Mutating an antibody Fv against azurin iso-2

The starting design is an antibody Fv that sits on a largely loop-built surface of azurin iso-2, a copper protein from Methylomonas sp. All structures and binding effects described here are predicted rather than measured.

Target sequence: ASCETTVTSGDTMTYSTRSISVPASCAEFTVNFEHKGHMPKTGMGHNWVLAKSADVGDVAKEGAHAGADNNFVTPGDKRVIAFTPIIGGGEKTSVKFKVSALSKDEAYTYFCSYPGHFSMMRGTLKLEE

Starting design: VH: QVQLVQSGAEVKKPGSSVKVSCKASGYTFIFYAVSWVRQAPGQGLEYLGIIFPVMGYTNYNEKFKGRVTITADKSTSTAYMELSSLRSEDTAVYYCARVDLAPSPDSSGMDVWGQGTMVTVSS VL: DVVMTQSPLSLPVTLGQPASISCRSSQSLVHYDGNTLLYWFQQRPGQSPRRLIYKVSNRDSGVPDRFSGSGSGTDFTLKISRVEAEDVGVYYCMQMLQLPYTFGQGTKLEIK

Computed backbone of the complex, before any changes:
């Protein structure tokens, strides 16, 4: 099982996958995030933000008010396990987080926090035994 | 109900400018782009440009050589198109249209159009 | 810019007969996600354009099933199986693969 995965996006509000499994054997897990579209981040910007599924609505709502300079993620938000910056077409980024931040008994959601994308652009993340 | 309501008809002299408004209602304005399309009498549809309101990104048809400016006011859910240095060939009906780029199987494209604004350029 | 070419530009049809409109693009309209971003619009006399078909073959809500779209890559067709009086108007294809979005020239459908 790999301790890293690649997630892609483009000029629509969609990720390449709707689920990610994180092996419990990993000390850290890496998400490589790519935007394969042509629109700049100001038009169709995306990021990858991870939180407990129960927190995602409030994280997204408050992140929208944090503005683009903060990648639509509230600075210091303890509910955010990991996030990438907002990227536009042709750009790539990555984020790494400690697997010890996850529990097998908890539901996790990754989503795009760019205003308007959250409801359509999301998926589940689960710690695998 | 999703609606785009445009400002009223305008009569303009050559060399002046016109600004047409497009008021959106029935949906969350910043979730969609707004495009402007015009149609001269007896002619086809011509794309003018688009705005993505969240961060203000615009793209324009090169034909207009910087004469077109598209803006949006998020607080009033209104898009604007301004065309300057008007010529008689700019006489047309100007439409705004909502642009949906969501991956949903039930949505995509220019799904809602305004009623159109007749702009007449004559001396 | 992606050039969209329609034919015919004028289409007189007898009521109840089929009609067919061709649209060609100067490049493939296939998006990397597998969708083909080709759209058809209907404009009845005196009205705003209305989305008719999205993504090649999907009828919009309220569009009669006598309308169908087909095609792939660069070559697309709109068909009306039995033309009715209310179908009079101009039909446009449009691509949304890349900015600027571009329309075909339009096909004027008339009852002869």
């Amino acid at each position: 099982a790999s301790c890293e995965t690649t997630v892609t996006s483009g000029d629509t509000m969609t990720y390449s996958t709707r689920s990610i499994s994180v092996p419990a054997s990993c000390a850290e897990f890496t998400v490589n995030f790519e935007h394969k579209g042509h629109m700049p981040k100001t038009g169709m910007g995306h990021n990858w933000v991870l939180a407990k599924s129960a927190d995602v609505g409030d994280v997204a709502k408050e992140g929208a008010h944090a503005g683009a300079d903060n990648n639509f993620v509230t600075p210091g938000d303890k509910r955010v396990i990991a996030f990438t910056p907002i990227i536009g077409g042709g750009e790539k980024t990555s984020v790494k987080f400690k697997v010890s931040a996850l529990s097998k008994d908890e539901a996790y959601t990754y989503f795009c926090s760019y205003p308007g994308h959250f409801s359509m652009m999301r998926g589940t993340l689960k710690l695998e035994e | 109900q999703v609606q785009l309501v445009q400002s009223g008809a305008e009569v303009k002299k050559p060399g002046s400018s016109v600004k047409v408004s497009c008021k959106a209602s029935g949906y969350t304005f910043i979730f969609y782009a707004v495009s402007w399309v015009r149609q001269a009498p007896g002619q086809g549809l011509e794309y003018l440009g688009i705005i993505f309101p969240v961060m203000g990104y615009t793209n324009y048809n090169e034909k207009f050589k910087g004469r077109v400016t598209i803006t949006a006011d998020k607080s009033t859910s209104t898009a604007y198109m301004e065309l300057s240095s008007l010529r008689s060939e700019d006489t047309a009906v100007y439409y705004c249209a909502r642009v949906d780029l969501a991956p949903s199987p039930d949505s995509s494209g220019m799904d809602v159009w305004g009623q159109g604004t007749m702009v007449t350029v004559s001396s | 810019d992606v050039v969209m070419t329609q034919s015919p530009l004028s289409l007189p049809v007898t009521l109840g007969q089929p009609a067919s409109i061709s649209c060609r693009s100067s490049q493939s309209l296939v998006h990397y996600d597998g969708n083909t971003l080709l759209y058809w619009f209907q404009q009845r006399p005196g009205q705003s354009p209305r989305r008719l078909i999205y993504k090649v073959s999907n009828r919009d809500s309220g569009v009669p099933d006598r309308f169908s779209g087909s095609g792939s890559g660069t070559d697309f067709t709109l068909k009306i199986s039995r033309v009715e009086a209310e179908d009079v108007g101009v039909y446009y294809c449009m691509q949304m693969l890349q900015l600027p979005y571009t329309f075909g020239q339009g096909t004027k459908l008339e009852i002869k």

Binder residues are marked HC (heavy chain) or LC (light chain), and unmarked residues belong to the target. Numbering is sequential along each chain, with no antibody scheme applied.

In CDR-H1, HC F31 rests on P115 and G116. In CDR-H2, HC F52 and HC Y57 together cover M39, P40, T42 and G43, while HC V54 and HC M55 lie against F72 and Y114. CDR-H3 sets HC L101 on M39 and M44, and HC P103 on M13, T14 and M120. In CDR-L1, LC H31 meets T12 and LC Y32 meets G10. Each variant is built on the best design so far, called the template.

The binder with HC A102Y is predicted to underperform the template. In CDR-H3, the alanine only grazes M13, whereas tyrosine lies against M13 and M120 and hydrogen-bonds to the G116 backbone. However, HC P103 loses both methionines, which suggests that the ring gains its contacts by displacing a neighbour.

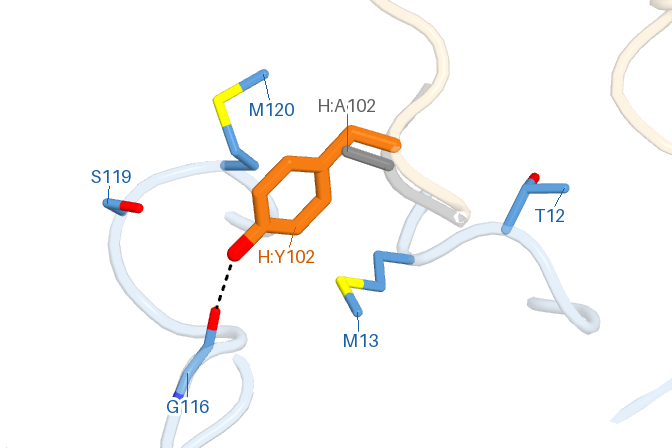
HC A102Y near M13, G116 and M120, with the old side chain gray, the new one orange and target residues blue. The close-ups each come from a single predicted structure, whose polar contacts are dashed; the text follows the consensus of the predictions, so the two can differ.

Judged against the template, the HC L101F variant's predicted hold on the target is far firmer. Phenylalanine keeps leucine's contacts with M39 and M44, and its backbone now hydrogen-bonds to that of M13. Aromatic rings pair well with methionine, and this one may also help seat the loop for backbone pairing. This variant becomes the template.

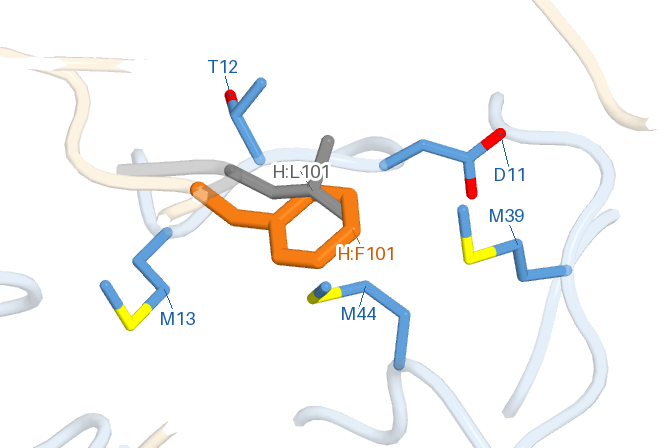
HC L101F beside target residues M13, M39 and M44.

Our calculations indicate that HC Y57L strongly disfavors complex formation. Tyrosine spreads across P40, T42 and G43, where a flat ring plausibly fits better than a branched side chain. The leucine variant cannot be placed reliably on the target, so its contacts are unknown.

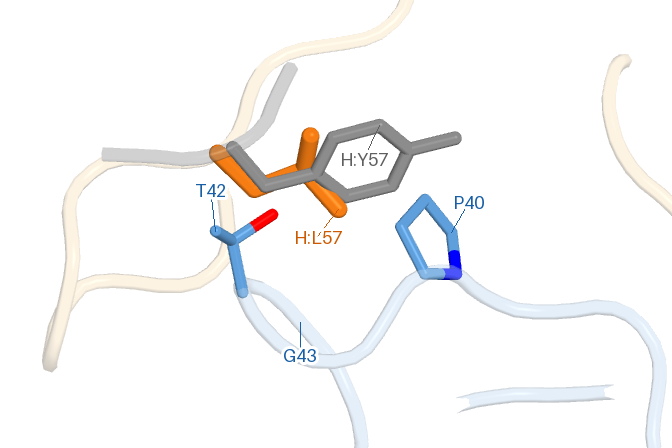
HC Y57L beside target residues P40, T42 and G43.

The binder with LC H31D and LC Y32F is predicted to outbind the template. In the template, the histidine touches G10 and T12 and hydrogen-bonds to the D11 backbone; aspartate makes no lasting contact. Phenylalanine rests on K36, as the template's tyrosine does. The contacts do not explain the gain, and neither mutation can be credited alone. Both are carried forward.

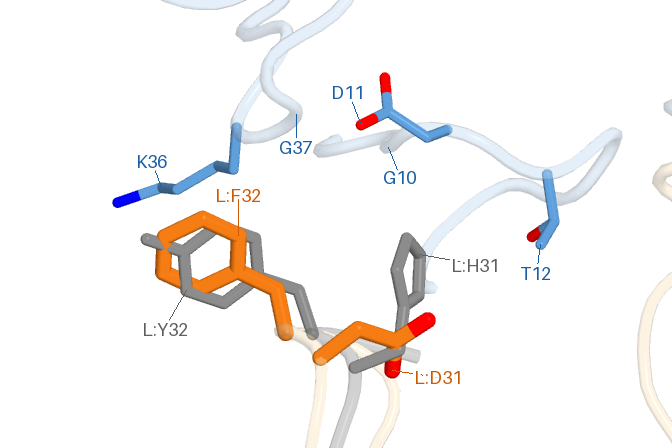
LC H31D and LC Y32F near G10, D11, T12 and K36.

Compared with the template, the HC M110I variant's modelled grip is neither firmer nor looser. Neither side chain engages the target from this site at the base of CDR-H3. Shifts elsewhere, including a hydrogen bond from LC D33 to T14, bring no net benefit, and methionine stays.

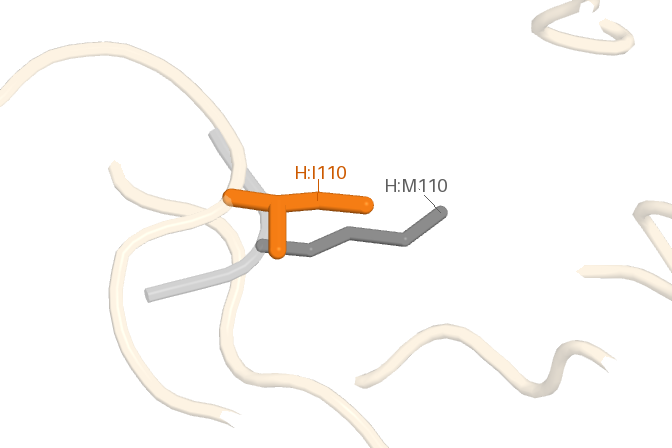
HC M110I, with no target residue near enough to draw.

Our calculations indicate that HC P103L is neutral toward complex formation. Proline contacts M13, T14 and M120, while leucine contacts T12 and T14. HC A102 picks up M120, so the loop seems to exchange one set of contacts for a comparable one. The template is unchanged.

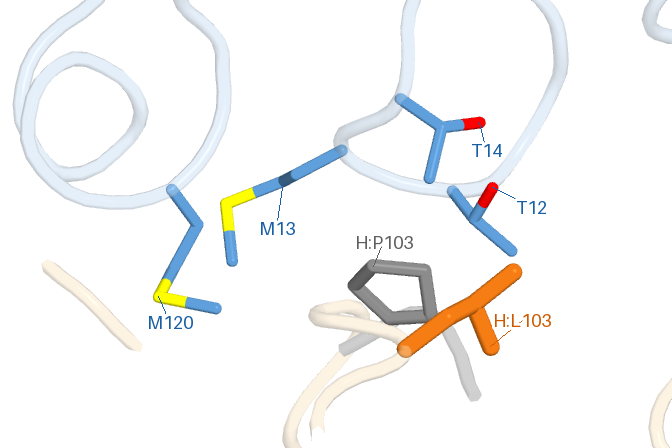
HC P103L among target residues T12, M13, T14 and M120.

The binder with HC M55E, HC A102G, HC P103S and HC S104D is expected to outbind the template slightly. Glutamate keeps methionine's contacts with T42, A68 and Y114, gives up F72 and adds a hydrogen bond to Y114. Its carbon stem can pack while its tip accepts that bond. The three new CDR-H3 residues only brush the target around M120, and LC D33 and LC L99 gain contacts with T14 and M39, respectively. All four mutations enter the template, their separate contributions unresolved.

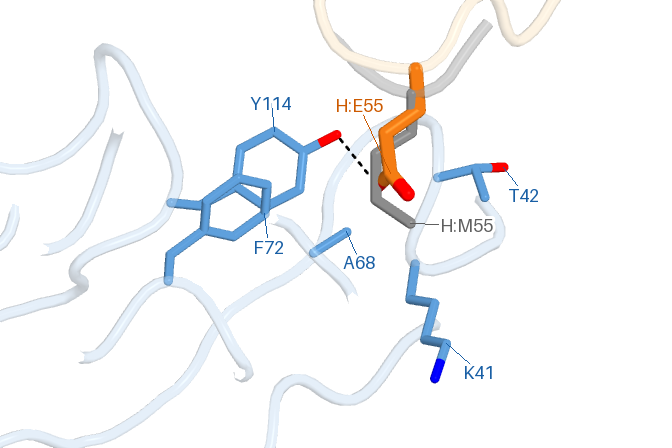
HC M55E among target residues T42, A68, F72 and Y114.

Judged against this template, the HC F101W variant's computed hold is looser. Tryptophan retains M39, M44 and the backbone hydrogen bond, but leans on T12 in place of M13. The larger ring probably fits less comfortably among the methionines, so phenylalanine stays.

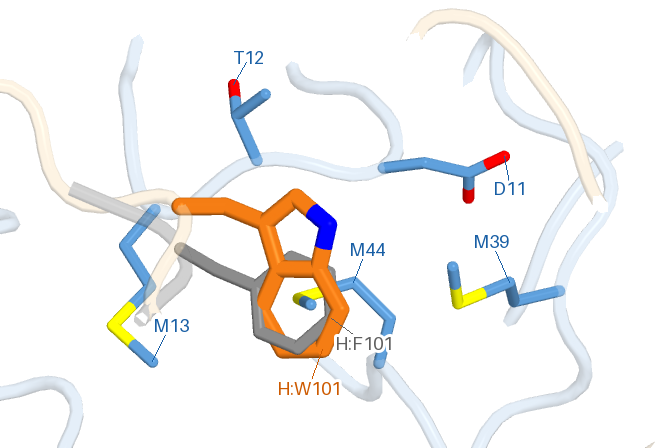
HC F101W beside target residues T12, M13, M39 and M44.

Our calculations indicate that HC F31Y with HC G102A neither favors nor disfavors the complex. Tyrosine covers P115 and G116 just as phenylalanine does, suggesting that the shared ring does the work. Alanine sits more closely on M120 than glycine, and HC S103 gains a hydrogen bond to T14, without evident benefit. Neither mutation is kept.

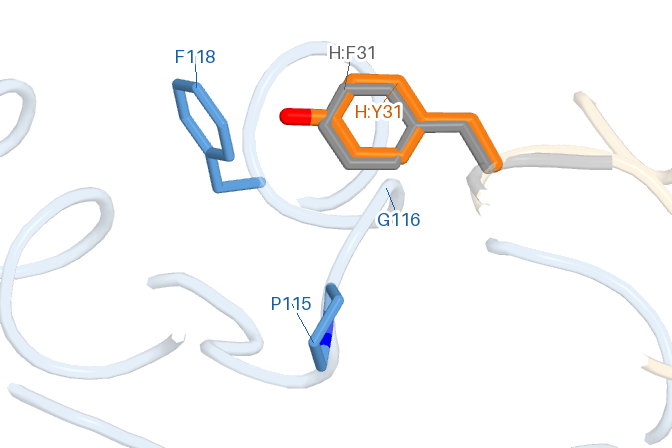
HC F31Y near target residues P115, G116 and F118.

The binder with HC V34I, HC D104S, HC M110I and LC F32S is predicted to match the template. Both isoleucines, like the residues they replace, lack stable target contacts, and HC position 104 skims M120 either way. The light-chain serine turns phenylalanine's packing against S9 and G10 into a faint touch, so that ring appears dispensable in this combination. The template stands.

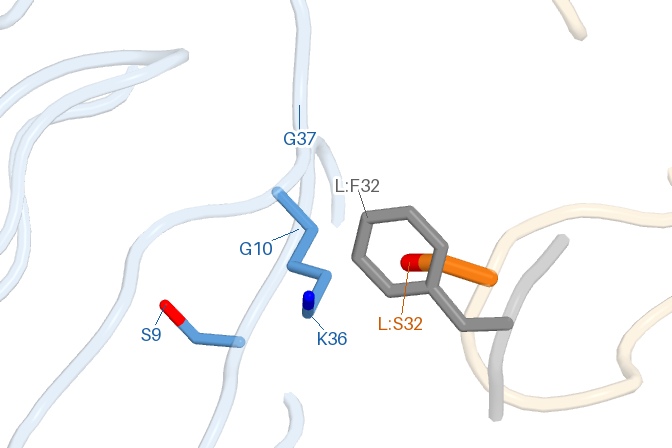
LC F32S near target residues S9, G10 and K36.

Set against the template, the HC F101L variant's predicted hold is about equally firm. Leucine loses packing against M13 and M39 but keeps M44 and the backbone hydrogen bond to M13, which the starting leucine lacks. Perhaps the intervening mutations let the loop settle without the ring, which would explain why the same pair of residues differs greatly in one background and little in another. Phenylalanine is retained.

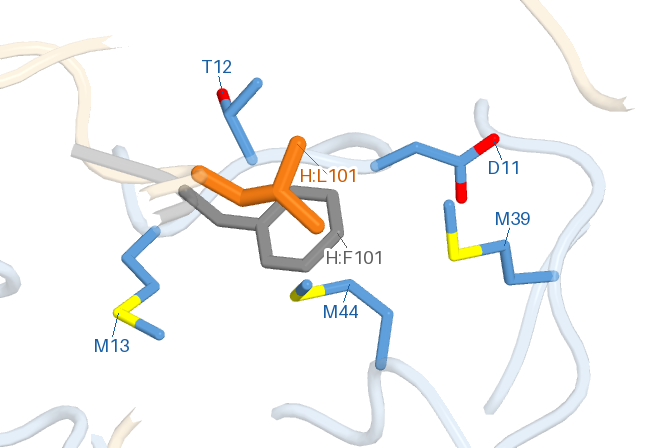
HC F101L beside target residues M13, M39 and M44.

Our calculations indicate that HC E55Y strongly disfavors complex formation. Tyrosine touches T42, A68, F72 and Y114, but loses glutamate's hydrogen bond to Y114. The earlier template with methionine also lacks that bond and trails only slightly, so the bulk and rigidity of the ring are the likelier problem.

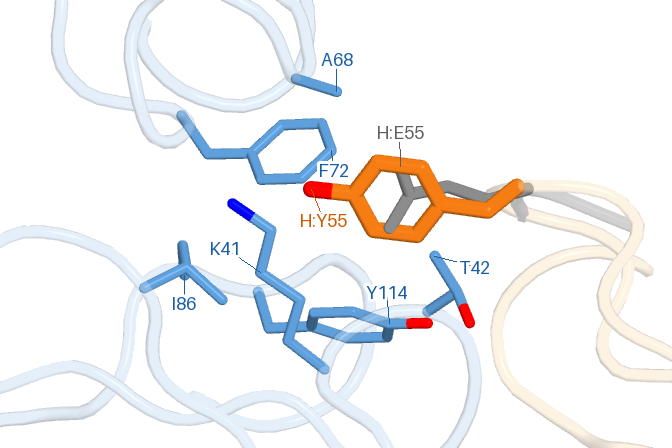
HC E55Y among target residues T42, A68, F72 and Y114.

The binder with HC F31L, LC F32D, LC L37S and LC L97K is expected to underperform the template. HC L31 keeps G116 but loses P115, and LC D32 contacts K36 instead of S9 and G10. LC S37 gives up a light touch on T12, while LC K97 grazes H38 in place of D11. Reduced nonpolar packing is a plausible cause, though no single mutation can be blamed.

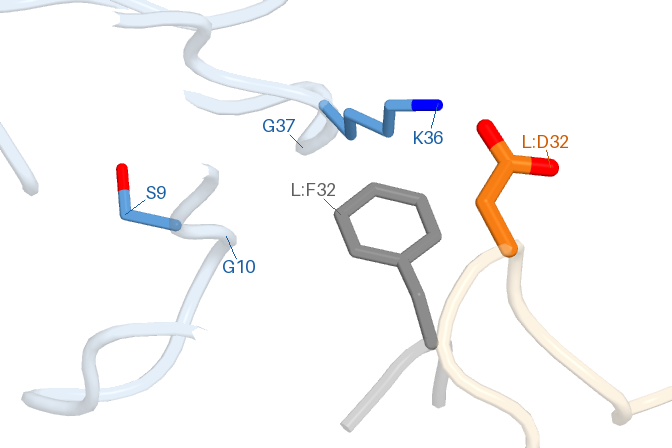
LC F32D near target residues S9, G10 and K36.

Judged against the template, the variant with HC A33P, HC D100S, HC P105D and LC F32S has a modelled hold that is neither firmer nor looser. The first two positions make no lasting target contact before or after. The third loses a glancing contact with M120, and the serine leaves S9 and G10. HC F101 loses M39 and its backbone hydrogen bond but reaches M120, while HC F52 gains M44 and HC S103 forms a backbone hydrogen bond with R18. These changes may offset one another, and none of the mutations is kept.

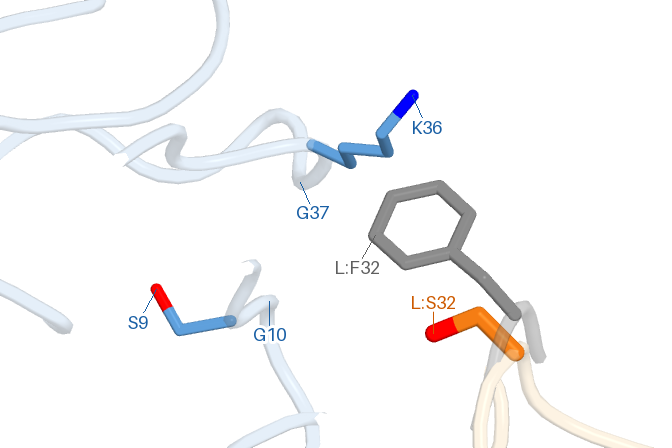
LC F32S with target residues S9, G10, K36 and G37.

Our calculations indicate that HC F101Q heavily disfavors the complex. Glutamine keeps only M44, losing the packing against M13 and M39 along with the backbone hydrogen bond. Since leucine is tolerated in the same template, the likely fault is a polar amide among nonpolar methionines.

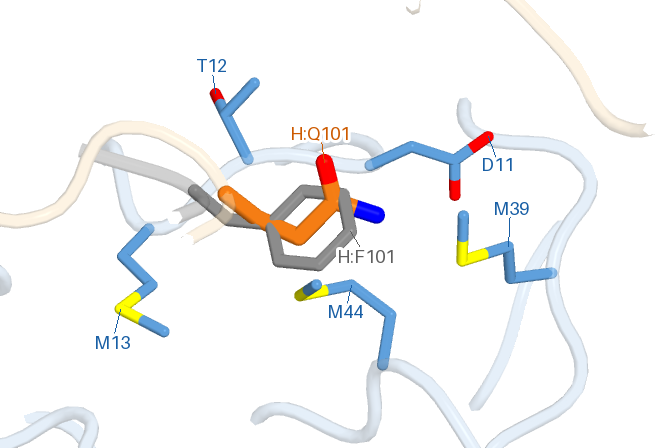
HC F101Q beside target residues M13, M39 and M44.

The best design overall carries HC M55E, HC L101F, HC A102G, HC P103S, HC S104D, LC H31D and LC Y32F. It is predicted to bind far better than the starting design, and its interface is modelled with confidence.

Final design: VH: QVQLVQSGAEVKKPGSSVKVSCKASGYTFIFYAVSWVRQAPGQGLEYLGIIFPVEGYTNYNEKFKGRVTITADKSTSTAYMELSSLRSEDTAVYYCARVDFGSDPDSSGMDVWGQGTMVTVSS VL: DVVMTQSPLSLPVTLGQPASISCRSSQSLVDFDGNTLLYWFQQRPGQSPRRLIYKVSNRDSGVPDRFSGSGSGTDFTLKISRVEAEDVGVYYCMQMLQLPYTFGQGTKLEIK

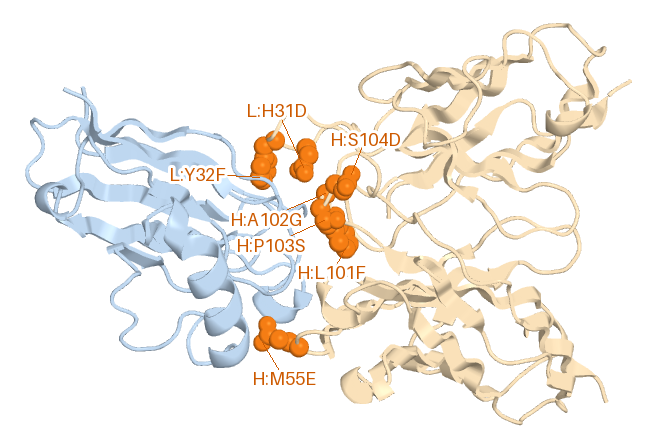
The final complex, with the target pale blue, the binder pale orange and side chains that differ from the start as orange spheres.

Against this target, the predictions favor an interface carried mainly by the heavy chain. HC position 101 calls for a nonpolar side chain among M13, M39 and M44: phenylalanine serves in both backgrounds tried, and leucine only in the later one. HC position 57 prefers tyrosine to leucine over P40, T42 and G43. HC position 55 suits a flexible, unbranched side chain near Y114, either methionine or the glutamate of the best design. Either phenylalanine or tyrosine at HC position 31 covers P115 and G116, while HC F52 and HC V54 supply further packing whose importance is untested.

The predictions are more permissive at HC positions 103 to 105 and 110. In CDR-L1 they favor LC D31 with LC F32, although serine can replace that ring in some combinations. They argue against tryptophan or glutamine at HC position 101 and against tyrosine at HC positions 55 and 102, even where the larger side chain touches more of the target.